The binder covers a mostly helical surface of epoxyqueuosine reductase from Chloroflexota, where charged side chains lie beside exposed leucines and aromatic rings, bordered by loops.

Target sequence: MKRAKRGGYLRNVAVALGNSGEPAAVRVLQGALESDPEPLVRGHSAWALGKLGTAESRRALDSALYKEKDPQVLAEIQSAFKIR

The starting binder is an antibody Fv: VH: DVQLQESGPSLVKPSQTLSLTCSVTGDPVSLDIWSWIRKFPGNRLEYMGYVHLSGVTLYNPSLKSRISITRDTSKNQYYLDLNSVTTEDTATYYCANLDEQYWGQGTLVTVSA VL: DIVLTQSPATLSVTPGNSVSLSCRASQSIGDMLHWYQQKSHESPRLLIKFADELVSGIPSRFSGSGSGTDFTLSINSVETEDFGMYFCQQRDSLPPTFGGGTKLEIK

Predicted structure:
Amino acid sequence: MKRAKRGGYLRNVAVALGNSGEPAAVRVLQGALESDPEPLVRGHSAWALGKLGTAESRRALDSALYKEKDPQVLAEIQSAFKIR
Amino acid sequence: DVQLQESGPSLVKPSQTLSLTCSVTGDPVSLDIWSWIRKFPGNRLEYMGYVHLSGVTLYNPSLKSRISITRDTSKNQYYLDLNSVTTEDTATYYCANLDEQYWGQGTLVTVSA
Amino acid sequence: DIVLTQSPATLSVTPGNSVSLSCRASQSIGDMLHWYQQKSHESPRLLIKFADELVSGIPSRFSGSGSGTDFTLSINSVETEDFGMYFCQQRDSLPPTFGGGTKLEIK
Repeated sequence: MKRAKRGGYLRNVAVALGNSGEPAAVRVLQGALESDPEPLVRGHSAWALGKLGTAESRRALDSALYKEKDPQVLAEIQSAFKIR
Repeated sequence: DVQLQESGPSLVKPSQTLSLTCSVTGDPVSLDIWSWIRKFPGNRLEYMGYVHLSGVTLYNPSLKSRISITRDTSKNQYYLDLNSVTTEDTATYYCANLDEQYWGQGTLVTVSA
Repeated sequence: DIVLTQSPATLSVTPGNSVSLSCRASQSIGDMLHWYQQKSHESPRLLIKFADELVSGIPSRFSGSGSGTDFTLSINSVETEDFGMYFCQQRDSLPPTFGGGTKLEIK
């Protein structure tokens, strides 16, 4: 799978995890947010963590503010704090 | 040790722009998230906004059309500009990092004709 | 906007007694609440992170509890150095917002 197609695929996975409401999804999404090489995947992981809204997901978003350097992903992290 | 110090005018006339500087020592401005927070008479605190280590900003929606936060990494400073001030902007202004481990001493700015 | 309501506005206490300060959020914020102390002519000082995590260097007589919408800062055996203003702050939404404060004063 090419890099651009992987980003689109994993965006859809992050959306599904965020919509599922499953608490275990936080660990998967946090790992992607912190370490995935694709900005698109990190950005949608942030959005999904915002949708989940758990204490652990909010802490993960807070931590990611300090780690993220990509402006588009940062904008997604900032927007995720507004999802209620 | 990280130290923050606010500087700027203590008196500003209504309709003018309030401009403050925060000088940071002991840590590079480029490596943290730097905030402005103000305390009104009556002890109410308001978070005004920040500039991120990437240079991206986030502003309190109540201030978004009037506020600008910028930085100069070569001087290790960051700045607040608040446009079109009124007497309601009279407050003690603090610089601080986002985690609020480090605070400046605060500077009182009075907006008066 | 998340509104934080602190009560009481003023709390008078004799040193040596214990107190609890209340902070209520207008909607659930999980554990994303911090507590600050501000003495006269000083900058705010962070006491408690994430509802119940004591900051390094803060005396153990301070503790925090709560989650969701109801939060409490407790001071066991108040000392004279503890008098001043106490603020809660939420970090669940950006930008952070503060409660209106509780003044702790000598009885």

The prefixes H: and L: mark the binder's heavy and light chains, and residues without a prefix belong to the target. Numbering is sequential along each chain. All structures and binding outcomes here are computed, and none is measured. Each mutant is made from the current lead, the best design so far, and compared with it.

## Mutant 1

Q: Is L:S93E + L:L94Y predicted to harm or help the complex?

A: Harm it. In the lead, L:L94 rests against F81, while L:S93 only grazes that ring. The mutant has no reliable modelled pose, and neither edit can be blamed individually.

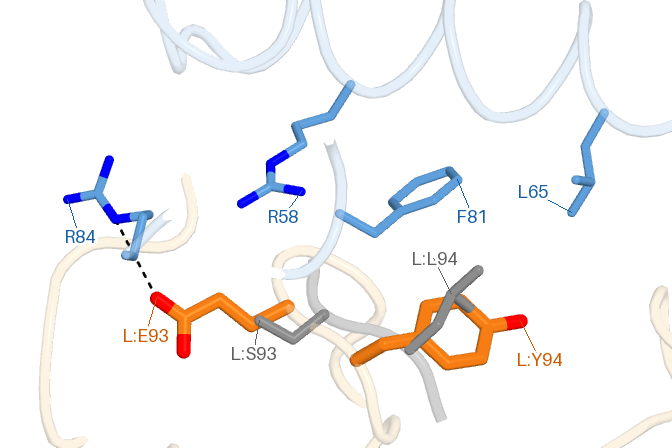
L:S93E + L:L94Y, with old side chains gray, new ones orange, and target R58, L65, F81 and R84 blue. In every panel, a dashed line is a polar contact in that particular model; the description keeps to bonds found in a majority of the models.

## Mutant 2

Q: Would H:S54R + L:D92R be expected to give a better binder?

A: No, a worse one. H:S54 lightly touches K69 and L74, and L:D92 forms salt bridges with R58 and R84. An arginine facing those arginines plausibly repels them, though the heavy-chain edit may contribute.

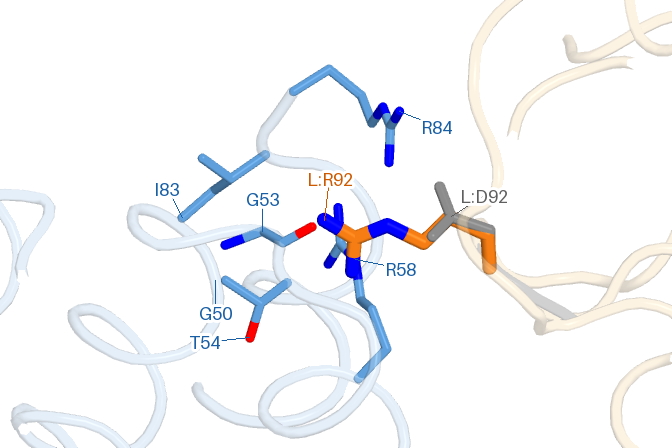
L:D92R overlaid on the earlier pose, with target R58, I83 and R84.

## Mutant 3

Q: What is the predicted binding outcome of L:F50W?

A: Essentially unchanged binding, so the lead stays. The larger ring still lies against R59 and also reaches D62. Elsewhere, H:D32 gains a hydrogen bond to Y66, while H:V56 leaves P71.

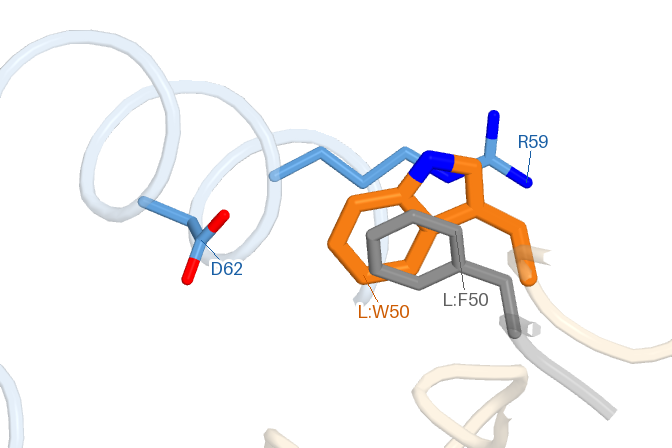
L:F50W with target R59 and D62.

## Mutant 4

Q: Does H:I33V cost any predicted binding?

A: Yes, modelled binding weakens. H:I33 nestles against L65 and Y66. Valine is a carbon shorter and may fit less well in this lead, but the mutant's placement is too uncertain to tell.

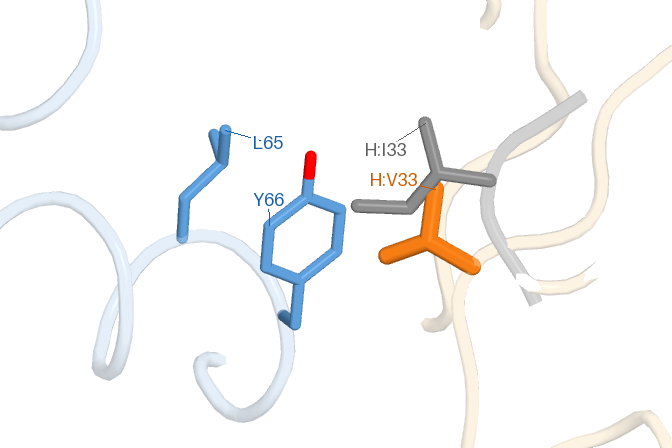
H:I33V with target L65 and Y66.

## Mutant 5

Q: How does L:L94Y affect computed binding strength?

A: It decreases, so this edit is unfavorable even without L:S93E. No dependable pose emerges, but tyrosine may be too bulky or polar for the space leucine fills beside F81.

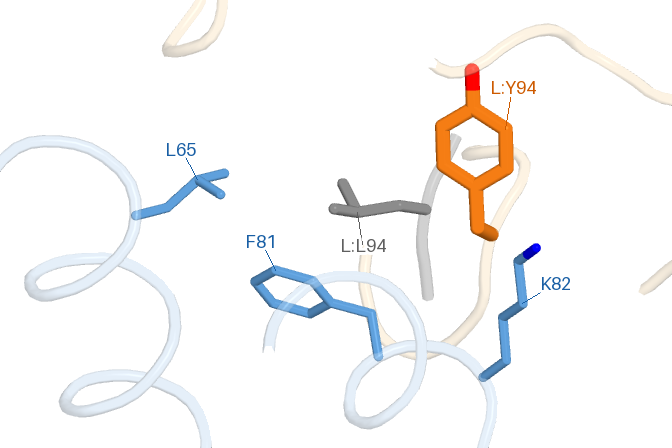
L:L94Y with target L65, F81 and K82.

## Mutant 6

Q: Is H:V56D + L:L94A harmful or helpful to the modelled complex?

A: Harmful. H:V56 covers P71 and L74, and L:L94 meets F81. Putting a charge on the first hydrophobic patch or withdrawing from the second could each explain the loss.

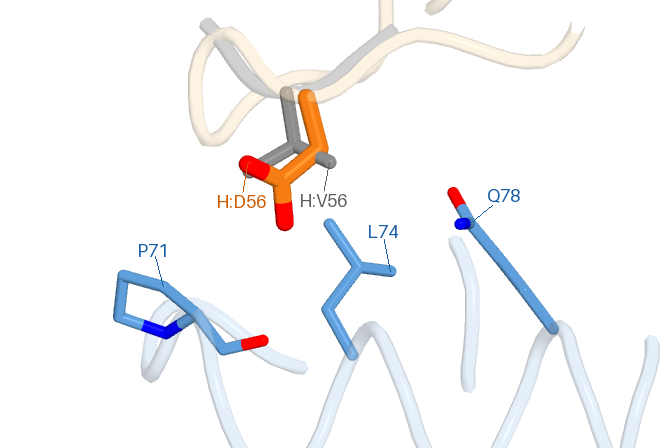
H:V56D overlaid on the earlier pose, with target P71, L74 and Q78.

## Mutant 7

Q: Is H:D32N predicted to make a better binder?

A: No, a worse one. The edit removes a negative charge while keeping a similar shape. H:D32 only brushes Y66, so its contacts do not explain the result.

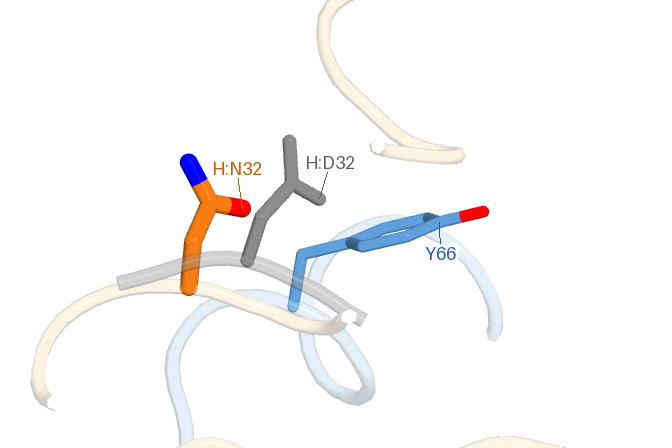
H:D32N with target Y66.

## Mutant 8

Q: What binding outcome is computed for H:T57H + L:S93V?

A: Little change, and neither edit is kept. Histidine skims Q78 as threonine does, and valine drops serine's faint contact with F81. Nearby gains and losses seem to cancel: H:D32 pairs with K69, for example, while H:H52 loses its hydrogen bond to the L65 backbone.

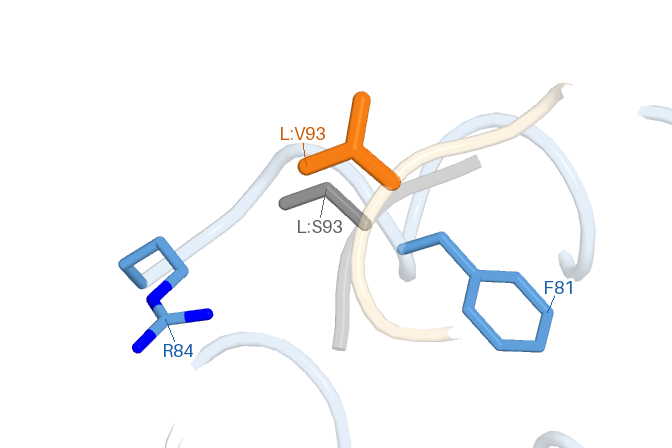
L:S93V with target F81 and R84.

## Mutant 9

Q: Does L:D31N + L:F50I cost anything in predicted binding?

A: Yes, it falls. Both original residues engage R59, L:D31 through a salt bridge and L:F50 through packing. Losing the charge, the flat ring or both may be responsible.

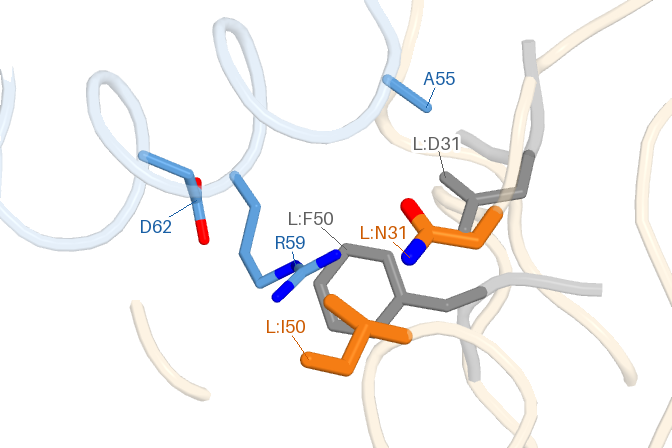
L:D31N + L:F50I with target A55, R59 and D62.

## Mutant 10

Q: What is the impact of H:D32Y on modelled binding strength?

A: It is about the same, and the lead stands. Aspartate hardly reaches Y66, and tyrosine finds no lasting partner. Among other shifts, Y66 gains a hydrogen bond to L:R91 and loses one to the H:D99 backbone.

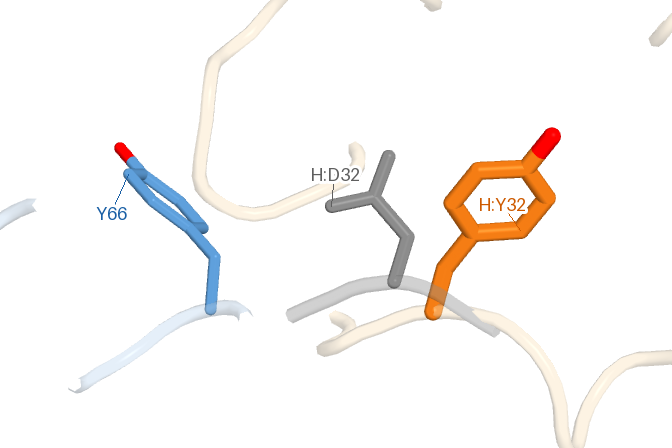
H:D32Y with target Y66.

## Mutant 11

Q: Is H:L98I expected to harm or help the complex?

A: Harm it. H:L98 sits against Y66. Isoleucine is just as large but branches nearer the backbone, which suggests that shape matters here as well as hydrophobicity.

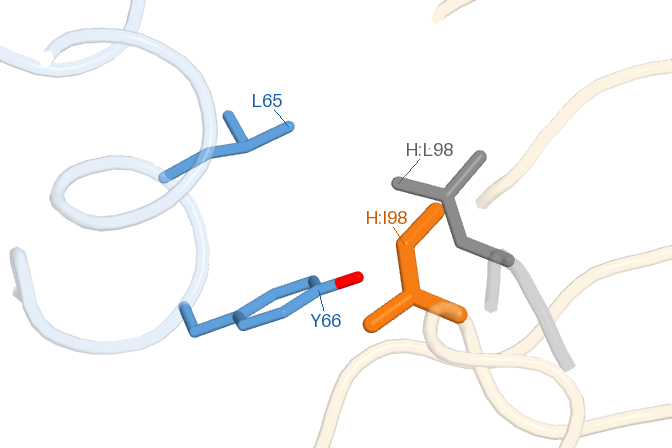
H:L98I with target L65 and Y66.

## Mutant 12

Q: Would H:Y50Q give a better predicted binder?

A: No, a worse one. H:Y50 hydrogen-bonds to Q78. Glutamine can also form hydrogen bonds but is shorter and more flexible. Without a trustworthy pose, the cause remains open.

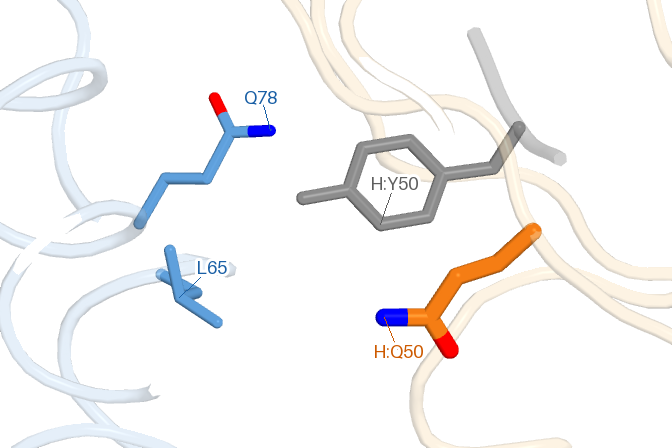
H:Y50Q with target L65 and Q78.

## Mutant 13

Q: What is the modelled binding outcome of L:D31I?

A: Impaired binding. Isoleucine cannot replace the salt bridge from L:D31 to R59. Because this edit comes alone, it points more directly to the value of that acid.

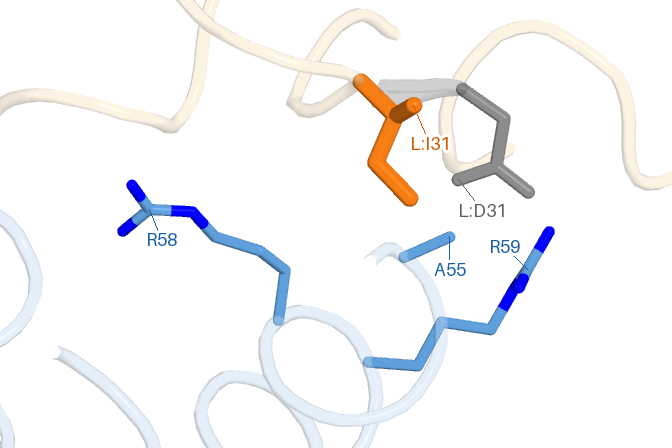
L:D31I with target A55, R58 and R59.

## Mutant 14

Q: Does H:D32K + H:S54T cost any computed binding?

A: No, predicted binding improves, and this becomes the current lead. Where serine grazes K69 and L74, threonine, with its extra methyl group, fits against K69, D70, P71 and L74. H:K32 makes no stable target contact.

Elsewhere, L:M32 reaches D62, and L:R91 gains a hydrogen bond to Y66. H:D99 loses a hydrogen bond to Y66 but no longer crowds the like-charged D62. Threonine offers the more visible explanation, though neither edit is tested alone.

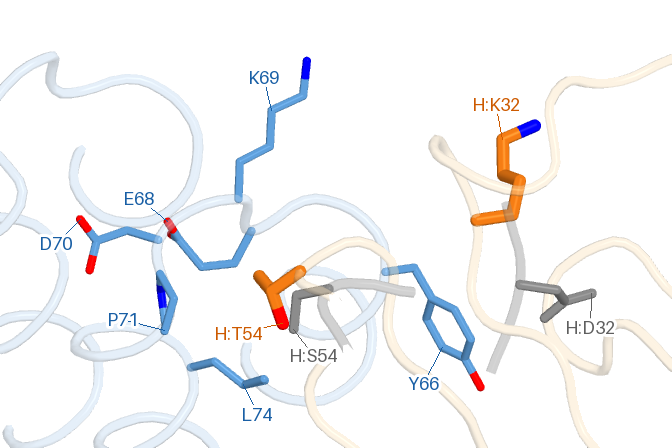
H:D32K + H:S54T with target Y66, K69, D70, P71 and L74.

## Mutant 15

Q: What does H:Y50R do to predicted binding strength?

A: It decreases sharply. Arginine replaces the tyrosine that bonds to Q78. A long, charged side chain may be poorly accommodated near hydrophobic L65 and L74, although the mutant cannot be placed reliably.

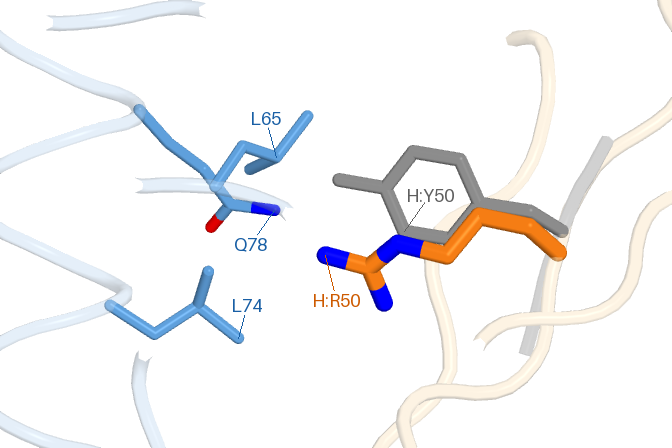
H:Y50R overlaid on the earlier pose, with target L65, L74 and Q78.

## Mutant 16

Q: Is L:D92Y harmful or helpful to the predicted complex?

A: Helpful, and the edit is kept. Tyrosine gives up the salt bridges to R58 and R84, retains a backbone hydrogen bond with R58 and lies against that arginine. Such packing may be worth more than charge pairs that compete with water.

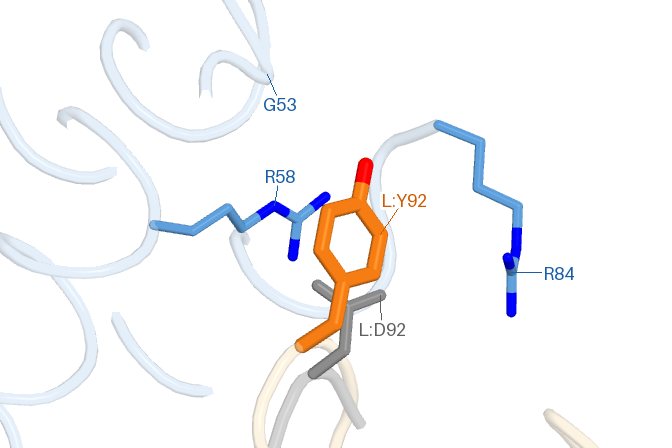
L:D92Y with target G53, R58 and R84.

## Mutant 17

Q: Would H:I33V, made in the current lead, be expected to give a better binder?

A: Yes, a better one, and it is carried forward. Valine keeps the contact with Y66 but releases L65, and H:L58 leaves Q78. These losses do not explain the gain. The same edit is unfavorable in mutant 4, so its effect appears to depend on the edits adopted since.

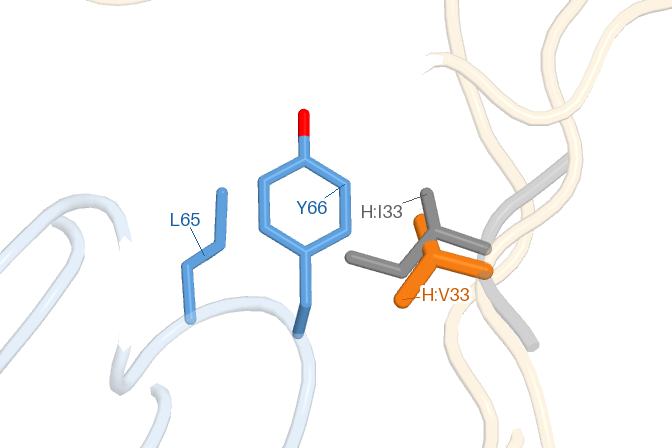
H:I33V with target L65 and Y66.

## Mutant 18

Q: What binding outcome is predicted for H:Y50S + L:G30L?

A: Improved binding, and both edits are kept. Serine gives up tyrosine's contact with L65 and its hydrogen bond to Q78. Leucine reaches A55, where glycine has no lasting contact. Meanwhile, H:L53 meets K67, H:L98 settles against Y66, and L:Y92 adds a hydrogen bond to R58. The new packing may outweigh the loss, or the smaller serine may let the binder reseat. The two edits' effects cannot be separated.

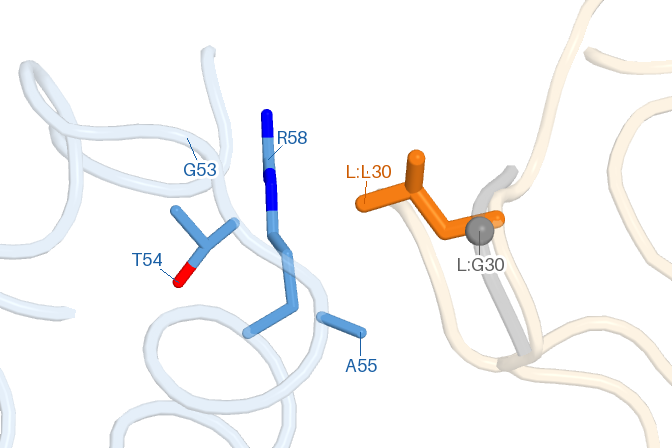
L:G30L with target G53, T54, A55 and R58.

## What this target wants

The best design overall is mutant 18, carrying H:D32K + H:I33V + H:Y50S + H:S54T + L:G30L + L:D92Y. Its predicted binding is far better than that of the starting design, with moderate confidence in the modelled interface.

Final sequence: VH: DVQLQESGPSLVKPSQTLSLTCSVTGDPVSLKVWSWIRKFPGNRLEYMGSVHLTGVTLYNPSLKSRISITRDTSKNQYYLDLNSVTTEDTATYYCANLDEQYWGQGTLVTVSA VL: DIVLTQSPATLSVTPGNSVSLSCRASQSILDMLHWYQQKSHESPRLLIKFADELVSGIPSRFSGSGSGTDFTLSINSVETEDFGMYFCQQRYSLPPTFGGGTKLEIK

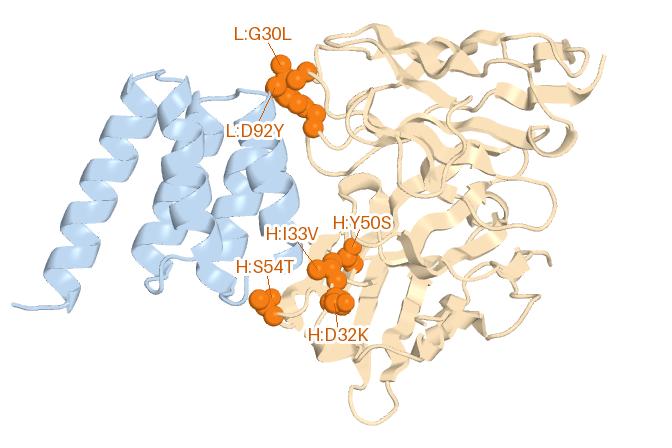
The whole final complex, with the target pale blue, the binder pale orange and side chains that differ from the start as orange spheres.

Around the target's R58, R59 and D62, the predictions favor complementary charge combined with packing. The acids L:D31 and L:E53 pair with R59, L:R91 pairs with D62, and L:M32 spans the patch. Aromatic rings suit the arginines, with L:Y92 on R58 and L:F50, or equally tryptophan, on R59.

Elsewhere, they favor mostly aliphatic side chains of modest size: H:V33 and H:L98 on Y66, H:V56 on L74, L:L94 on F81 and L:L30 on A55. H:H52 bonds to the L65 backbone, and H:T54 fits the loop from K69 to P71. Support for H:T54 and L:L30 comes only alongside H:K32 and H:S50, respectively.

The predictions argue against removing the acid at L:D31, replacing L:L94 with tyrosine, changing the branching of H:L98, putting asparagine at heavy position 32, and putting glutamine or especially arginine at heavy position 50. Paired edits also cast doubt on a positive charge facing R58 and an acid facing P71 and L74. As H:I33V shows, a conservative edit rejected in one lead can be favored in another.